A binder for this bacterial HTH dtxR-type domain-containing protein faces a mixed chemical problem: a helical surface where small nonpolar patches lie among many acidic side chains, several glutamines and a few basic groups. It has to cover the nonpolar parts without leaving buried polar groups short of partners.

Target sequence: MKERVSGALESYLEQIADLQQEHGAVRTSDLAERMGCKRSSVTNALQRLSEKGLINYQSYRPVTLTPDGEKTIAALSRYHRILADFLATILAFPEEFAQQEACRLEHRVSQCTIERMQVYLDFVGSGAKNTASEVNFSQFKKFLKSSTDKPA

Starting minibinder, 66 residues: NRPITEREEFRAFLKFKRELRKISAEYRRKARKVKDKGSPEYKAIVEEYRRKLRKAYRRYKAALAQ

Computed backbone of the complex, before any changes:
């Protein structure tokens, strides 16, 4: 099973991808501002990402993602979707809360945990396609209400 | 209508995260100026923040559904 890069390095990859999409070029000064840190911290992170083959980091050239870097950070959106879907569908959180919690979790949860969440989502199916799965969700929502509506 | 590709999902995700950053920065700027976190002014700031988050989420979800 492929090991994720650290959450800090993933955050750099995310900002590199975003700046590249938004501006076409990635400067270390923009990263320092985005990350709220010193240029030396940015340089250290970029060196580590380059050593992992995830970015092209060369003097006098813009920072760019390698194909491996693009693949690595593209998975983040899938992890976010799985986390948000699990929180909203299985745990019955409001959608906006589930999205916010997914943002907090997406860099930190192990890949095997996220993959298991997807397997469970597949098991229970879409709400429109599996009547037994819909009954289970409905039963949980009723149970959740009875658990939270009890008088003090 | 075909399933959204991983590349298309990632682009929609980045746009969503960009919107969240802007919404969060605005919230922090406004909240910083209010010392009483129980005041009606602070509560209004929180409600605006939540409303903007809901709108950003709806746009993101719509992009995923295509």

The binder meets the site with two helices. All structures and effects on binding described here are computed predictions, not laboratory measurements. Each step modifies the current lead, initially the starting design, and its swaps are kept only where stated. Residues belong to the binder unless assigned to the target.

## Step 1

Are F13L, R18L and Y57Q together positive, negative, or null for predicted affinity?

Result: Negative, most likely. Leu13 loses Phe13's contact with target Leu76, Leu18 cannot keep the salt bridges to target Asp18 and Glu22, and Gln57 lacks tyrosine's hydrogen bond to target Glu95. The binder shifts, and any of these losses could contribute.

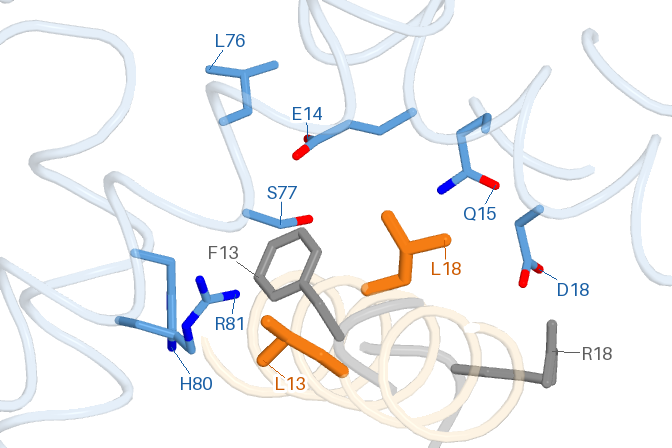
F13L and R18L near target Asp18, Leu76 and His80, with old side chains gray, new ones orange and target residues blue. Only one of the repeated predictions is pictured each time, with dashes for its possible hydrogen bonds; the text follows the consensus of the predictions, so the two can differ.

## Step 2

How should the F13M, R50Q variant rank against the current lead?

Result: Far below it in predicted binding. The swaps remove a ring lying against target Leu76, Ser77 and His80 and a salt bridge to target Glu96. The variant cannot be placed reliably, so its new contacts are unknown.

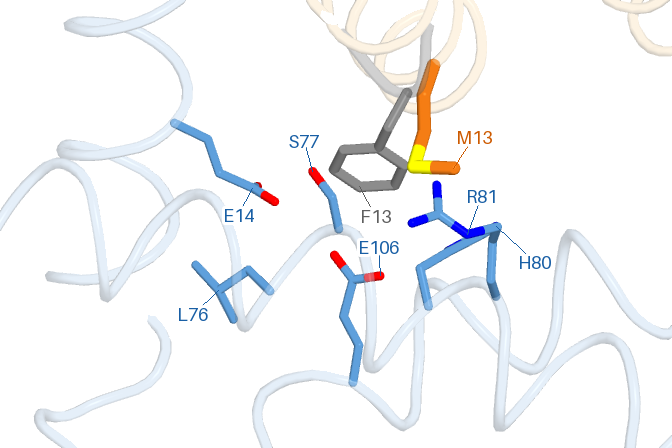
F13M with target Leu76, Ser77 and His80.

## Step 3

Do R11K and R50M compromise recognition of the target?

Result: No, predicted recognition improves, and both are kept. On helix 1, Lys11 rests against target Gln21 and makes a backbone hydrogen bond, where arginine only grazed it. On helix 2, Met50 trades the salt bridge to target Glu96 for nonpolar contact with target Phe97. The binder also moves, so neither swap earns sole credit.

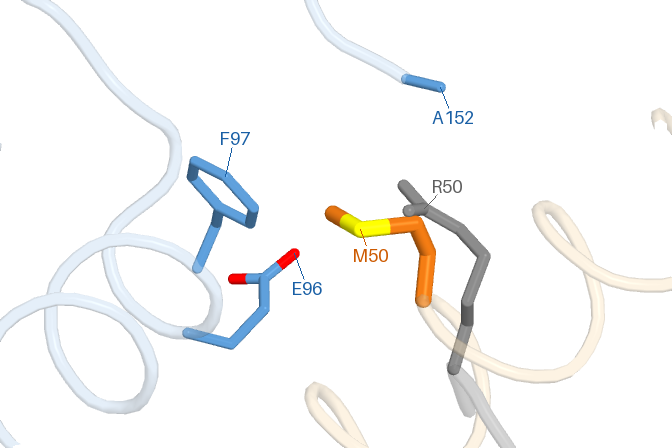
R50M with target Glu96 and Phe97.

## Step 4

Would you rate Y57K as positive, negative, or null for predicted affinity?

Result: Strongly negative, most likely. Tyr57 lies along target Glu95, Glu96 and Gln99, hydrogen bonding to the first. With lysine, no dependable binding arrangement emerges. Complementary charge apparently cannot replace packing here.

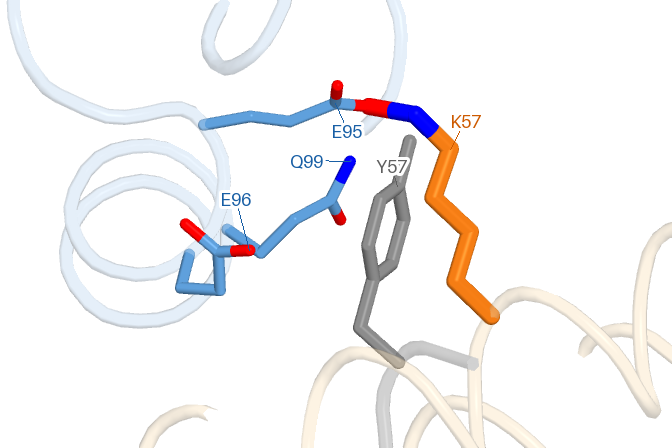
Y57K with target Glu95, Glu96 and Gln99.

## Step 5

Where should F10M with M50K rank against the current lead?

Result: About level in predicted binding. Phe10 touches target Ile73 and Ser77, whereas Met10 touches target Glu70 and Ile73. Lys50 leaves target Phe97 to pair with target Glu96. The repositioned binder's gains and losses seem to balance.

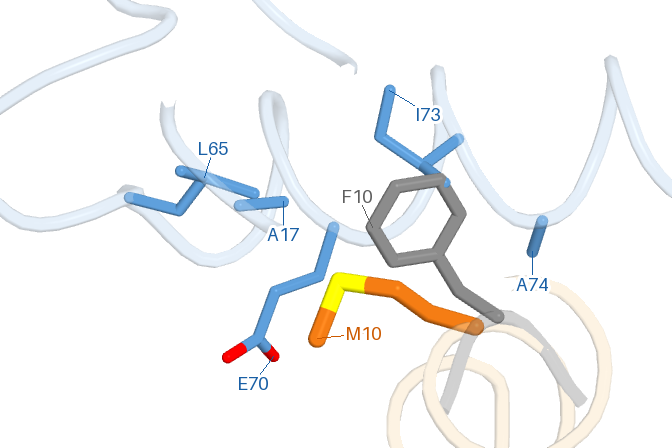
F10M near target Glu70 and Ile73, with the old binder overlaid on the new pose.

## Step 6

Do F10M, F16Y and Y60W compromise recognition?

Result: No, modelled recognition improves, and all three carry forward. Met10 again reaches target Glu70 as the binder shifts. Tyr16, with its added hydroxyl, hydrogen bonds to target Gln99, which phenylalanine simply touched. Trp60 covers target His80 and Arg81, where the smaller tyrosine had no lasting contact. These last two are plausible contributors, though neither is isolated.

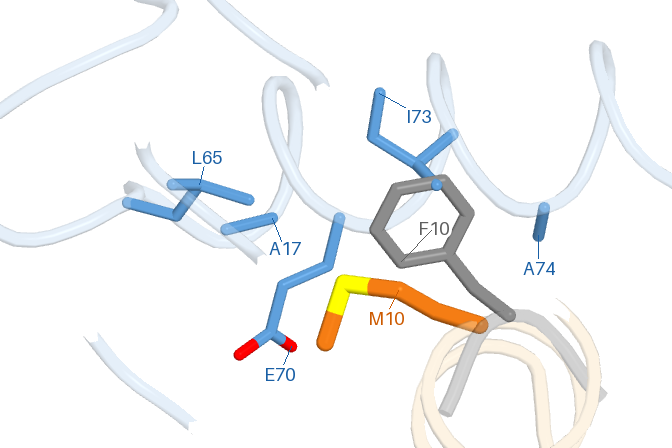
F10M beside target Glu70, Ile73 and Ala74, with the old binder superposed on the new pose.

## Step 7

Are E9T and Y57R together positive, negative, or null for expected affinity?

Result: Negative, most likely. Glu9 forms salt bridges with target Arg78 and Arg81 and a hydrogen bond with target Ser77; short, neutral threonine retains only contact with target Ala74. Arg57 pairs with target Glu95 but gives up tyrosine's packing. The new charge pair appears insufficient compensation.

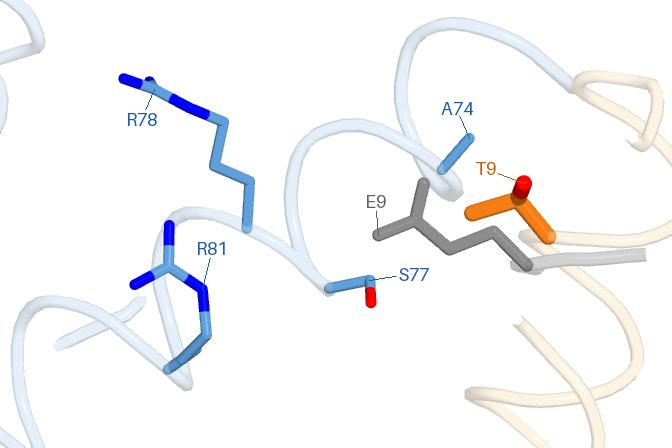
E9T with target Ala74, Ser77, Arg78 and Arg81.

## Step 8

How should K11R with W60Y rank against the current lead?

Result: Far below it in predicted binding. Arg11 still touches target Gln21 but loses the backbone hydrogen bond. Tyr60 only brushes target His80 and leaves target Arg81, suggesting that tryptophan's broad ring matters, although either reversal could be costly.

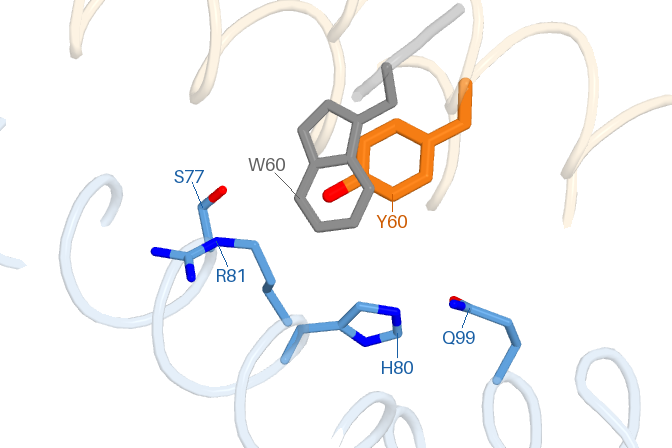
W60Y with target His80 and Arg81.

## Step 9

Do F13Y and L53V compromise recognition?

Result: Yes, predicted recognition suffers. Tyr13 keeps phenylalanine's contacts and adds a hydrogen bond to target Glu106, while the shorter Val53 loses target Gln100. Burying a hydroxyl may cost more than that bond repays, or the lost packing may dominate.

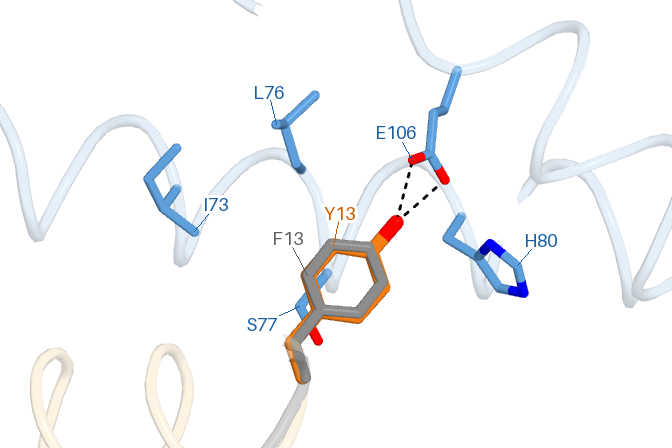
F13Y with target Leu76, His80 and Glu106.

## Step 10

Is Y49M positive, negative, or null for predicted affinity?

Result: Negative, most likely. Tyr49 on helix 2 hydrogen bonds to target Gln100, while methionine finds no stable partner. Arg18 also loses its hydrogen bond to target Gln21. Tyrosine's reach and polar tip probably suit this position.

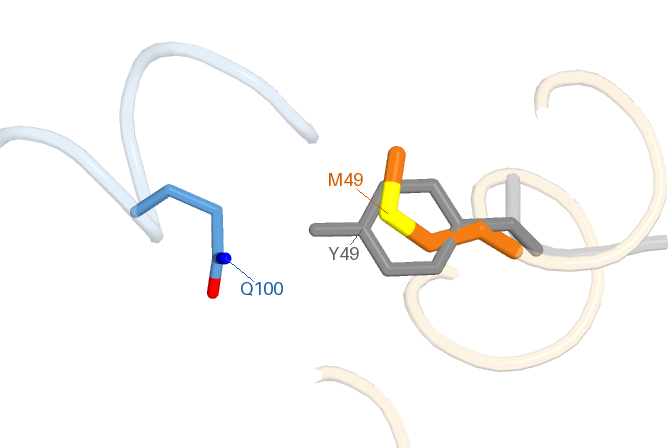
Y49M with target Gln100.

## Step 11

Where should M10F with F13R rank against the current lead?

Result: Far below it in modelled binding. Phe10 leaves target Glu70 for target Ala17 and Asp18. Arg13 hydrogen bonds to target Ser77 but abandons target Leu76, and the start of helix 1 loses contacts as the binder shifts. A charge may fit poorly where the ring sat.

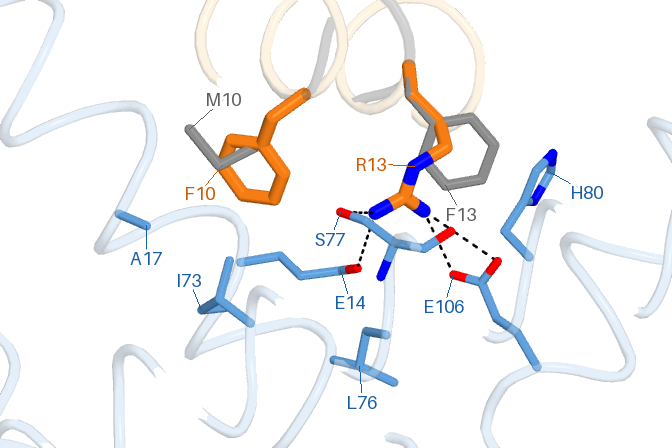
M10F and F13R near target Ala17, Ile73 and Ser77, with the old binder overlaid on the new pose.

## Step 12

Do E6D, L14F and Y57F compromise recognition?

Result: Yes, severely, in the prediction. The swaps shorten a side chain beside target Lys71, enlarge one against target Ala17, Asp18 and Gln21, and remove a hydroxyl near target Glu95. Crowding at position 14 is conceivable, but without a trustworthy complex the cause stays open.

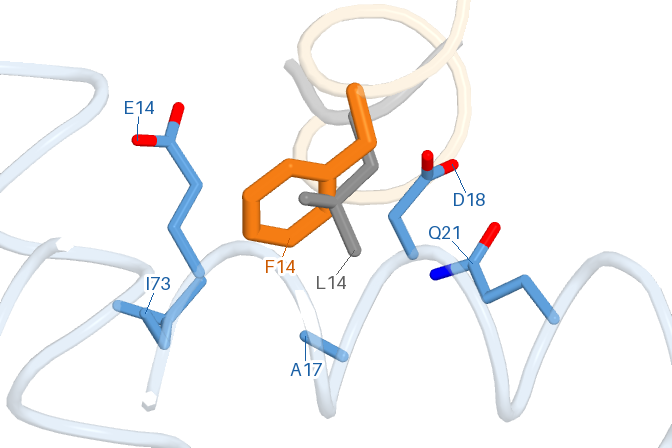
L14F with target Ala17, Asp18 and Gln21.

## Step 13

Are M10Y, Y16H and R18N together positive, negative, or null for predicted affinity?

Result: Strongly negative, most likely. Tyr10 loses target Glu70, His16 drops the hydrogen bond to target Gln99, and neutral Asn18 forfeits salt bridges to target Asp18 and Glu22. The binder shifts, perhaps because several anchors go at once.

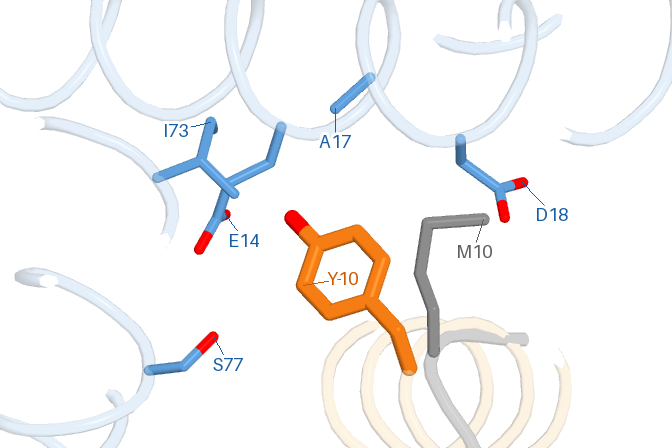
M10Y near target Ala17 and Ile73, with the old binder superposed on the new pose.

## Step 14

How should M50K alone rank against the current lead?

Result: About level in predicted binding, so methionine stays. Both side chains lie against target Glu96, and lysine forms no salt bridge here. Arg58 gains one with target Glu95, without evident benefit.

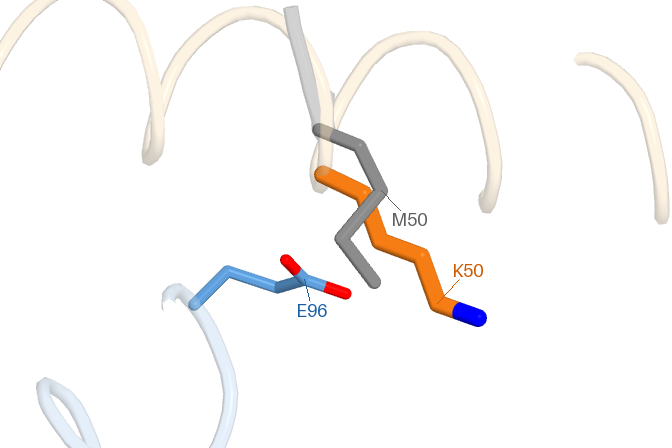
M50K with target Glu96.

## Step 15

Does Y57L compromise recognition?

Result: No, predicted recognition improves, and the swap is kept. Leucine preserves packing against target Glu95 and Gln99, where Tyr57 no longer makes its original hydrogen bond. Lys61 gains a salt bridge to target Glu95, possibly because the compact leucine leaves it room.

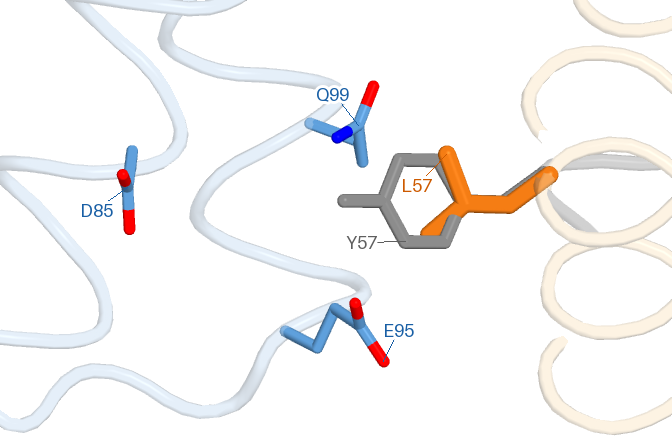
Y57L with target Glu95 and Gln99.

## Step 16

Is L20M positive, negative, or null for expected affinity?

Result: Null, most likely, so leucine stays. Leu20 only skims target Cys103, whereas methionine reaches target Gln99, Gln100 and Cys103. The contacts do not explain why this extra packing brings no gain.

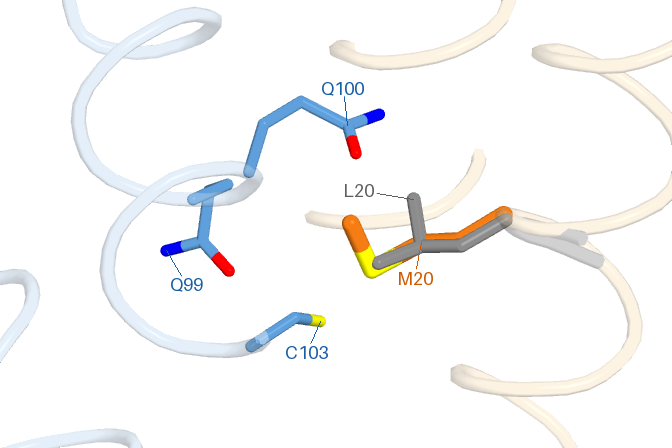
L20M with target Gln99, Gln100 and Cys103.

## Step 17

Where should E6P with M50K rank against the current lead?

Result: Above it in predicted binding, and both carry forward. Pro6 keeps contact with target Lys71 but loses target Ala74, while Lys50 adds a salt bridge to target Glu96. M50K alone made little difference on the previous lead, hinting that proline helps, perhaps by stiffening the start of helix 1. The new bridge could also contribute.

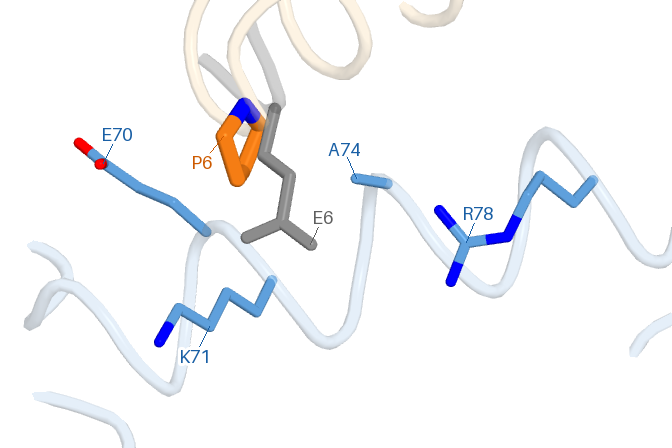
E6P with target Lys71 and Ala74.

## Step 18

Do L14Y and L20H compromise recognition?

Result: Yes, predicted recognition falls sharply. Leu14 sits against target Ala17, Asp18 and Gln21; tyrosine leaves the latter two and hydrogen bonds to target Glu14. His20 keeps leucine's contact with target Gln100. A ring may be too bulky at position 14, consistent with step 12, though neither step isolates it.

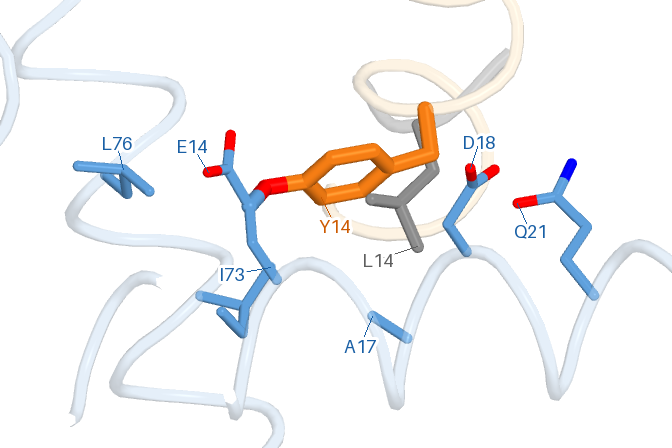
L14Y with target Glu14, Ala17, Asp18 and Gln21.

## The resulting design

The best design comes from step 17 and ranks far above the start in predicted binding. It carries E6P, F10M, R11K, F16Y, R50K, Y57L and Y60W.

Final sequence: NRPITPREEMKAFLKYKRELRKISAEYRRKARKVKDKGSPEYKAIVEEYKRKLRKALRRWKAALAQ

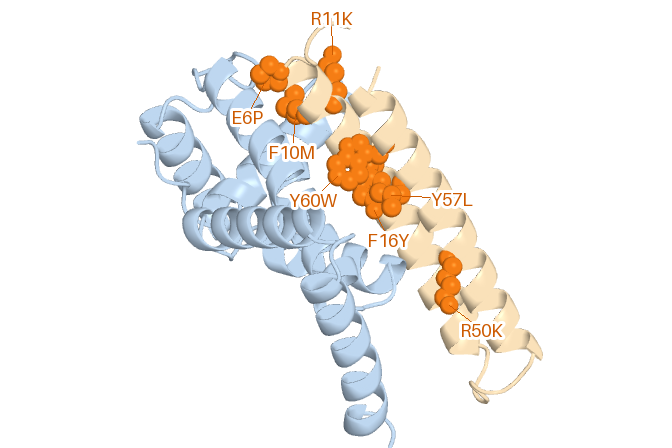
The final complex, with the target pale blue, the binder pale orange and side chains that differ from the start as orange spheres.

On helix 1, the predictions favor a nonpolar center: Met10 against target Ile73, Phe13 against target Leu76 and His80, and Leu14 against target Ala17. Matching charges surround it, with Glu9 facing target Arg78 and Arg81, and Arg7, Lys17, Arg18 and Arg21 facing target acids. Proline suits position 6. Lys11, Tyr16 and helix 2's Tyr49 supply hydrogen bonds to target glutamines.

On helix 2, they also favor leucines at 53 and 57 and a broad tryptophan at 60, while position 50 accepts methionine or lysine. Single swaps argue against lysine at 57 and methionine at 49. Combined swaps caution, less directly, against replacing Phe13, putting a ring at 14, shrinking Trp60 or removing the charges at 9 and 18.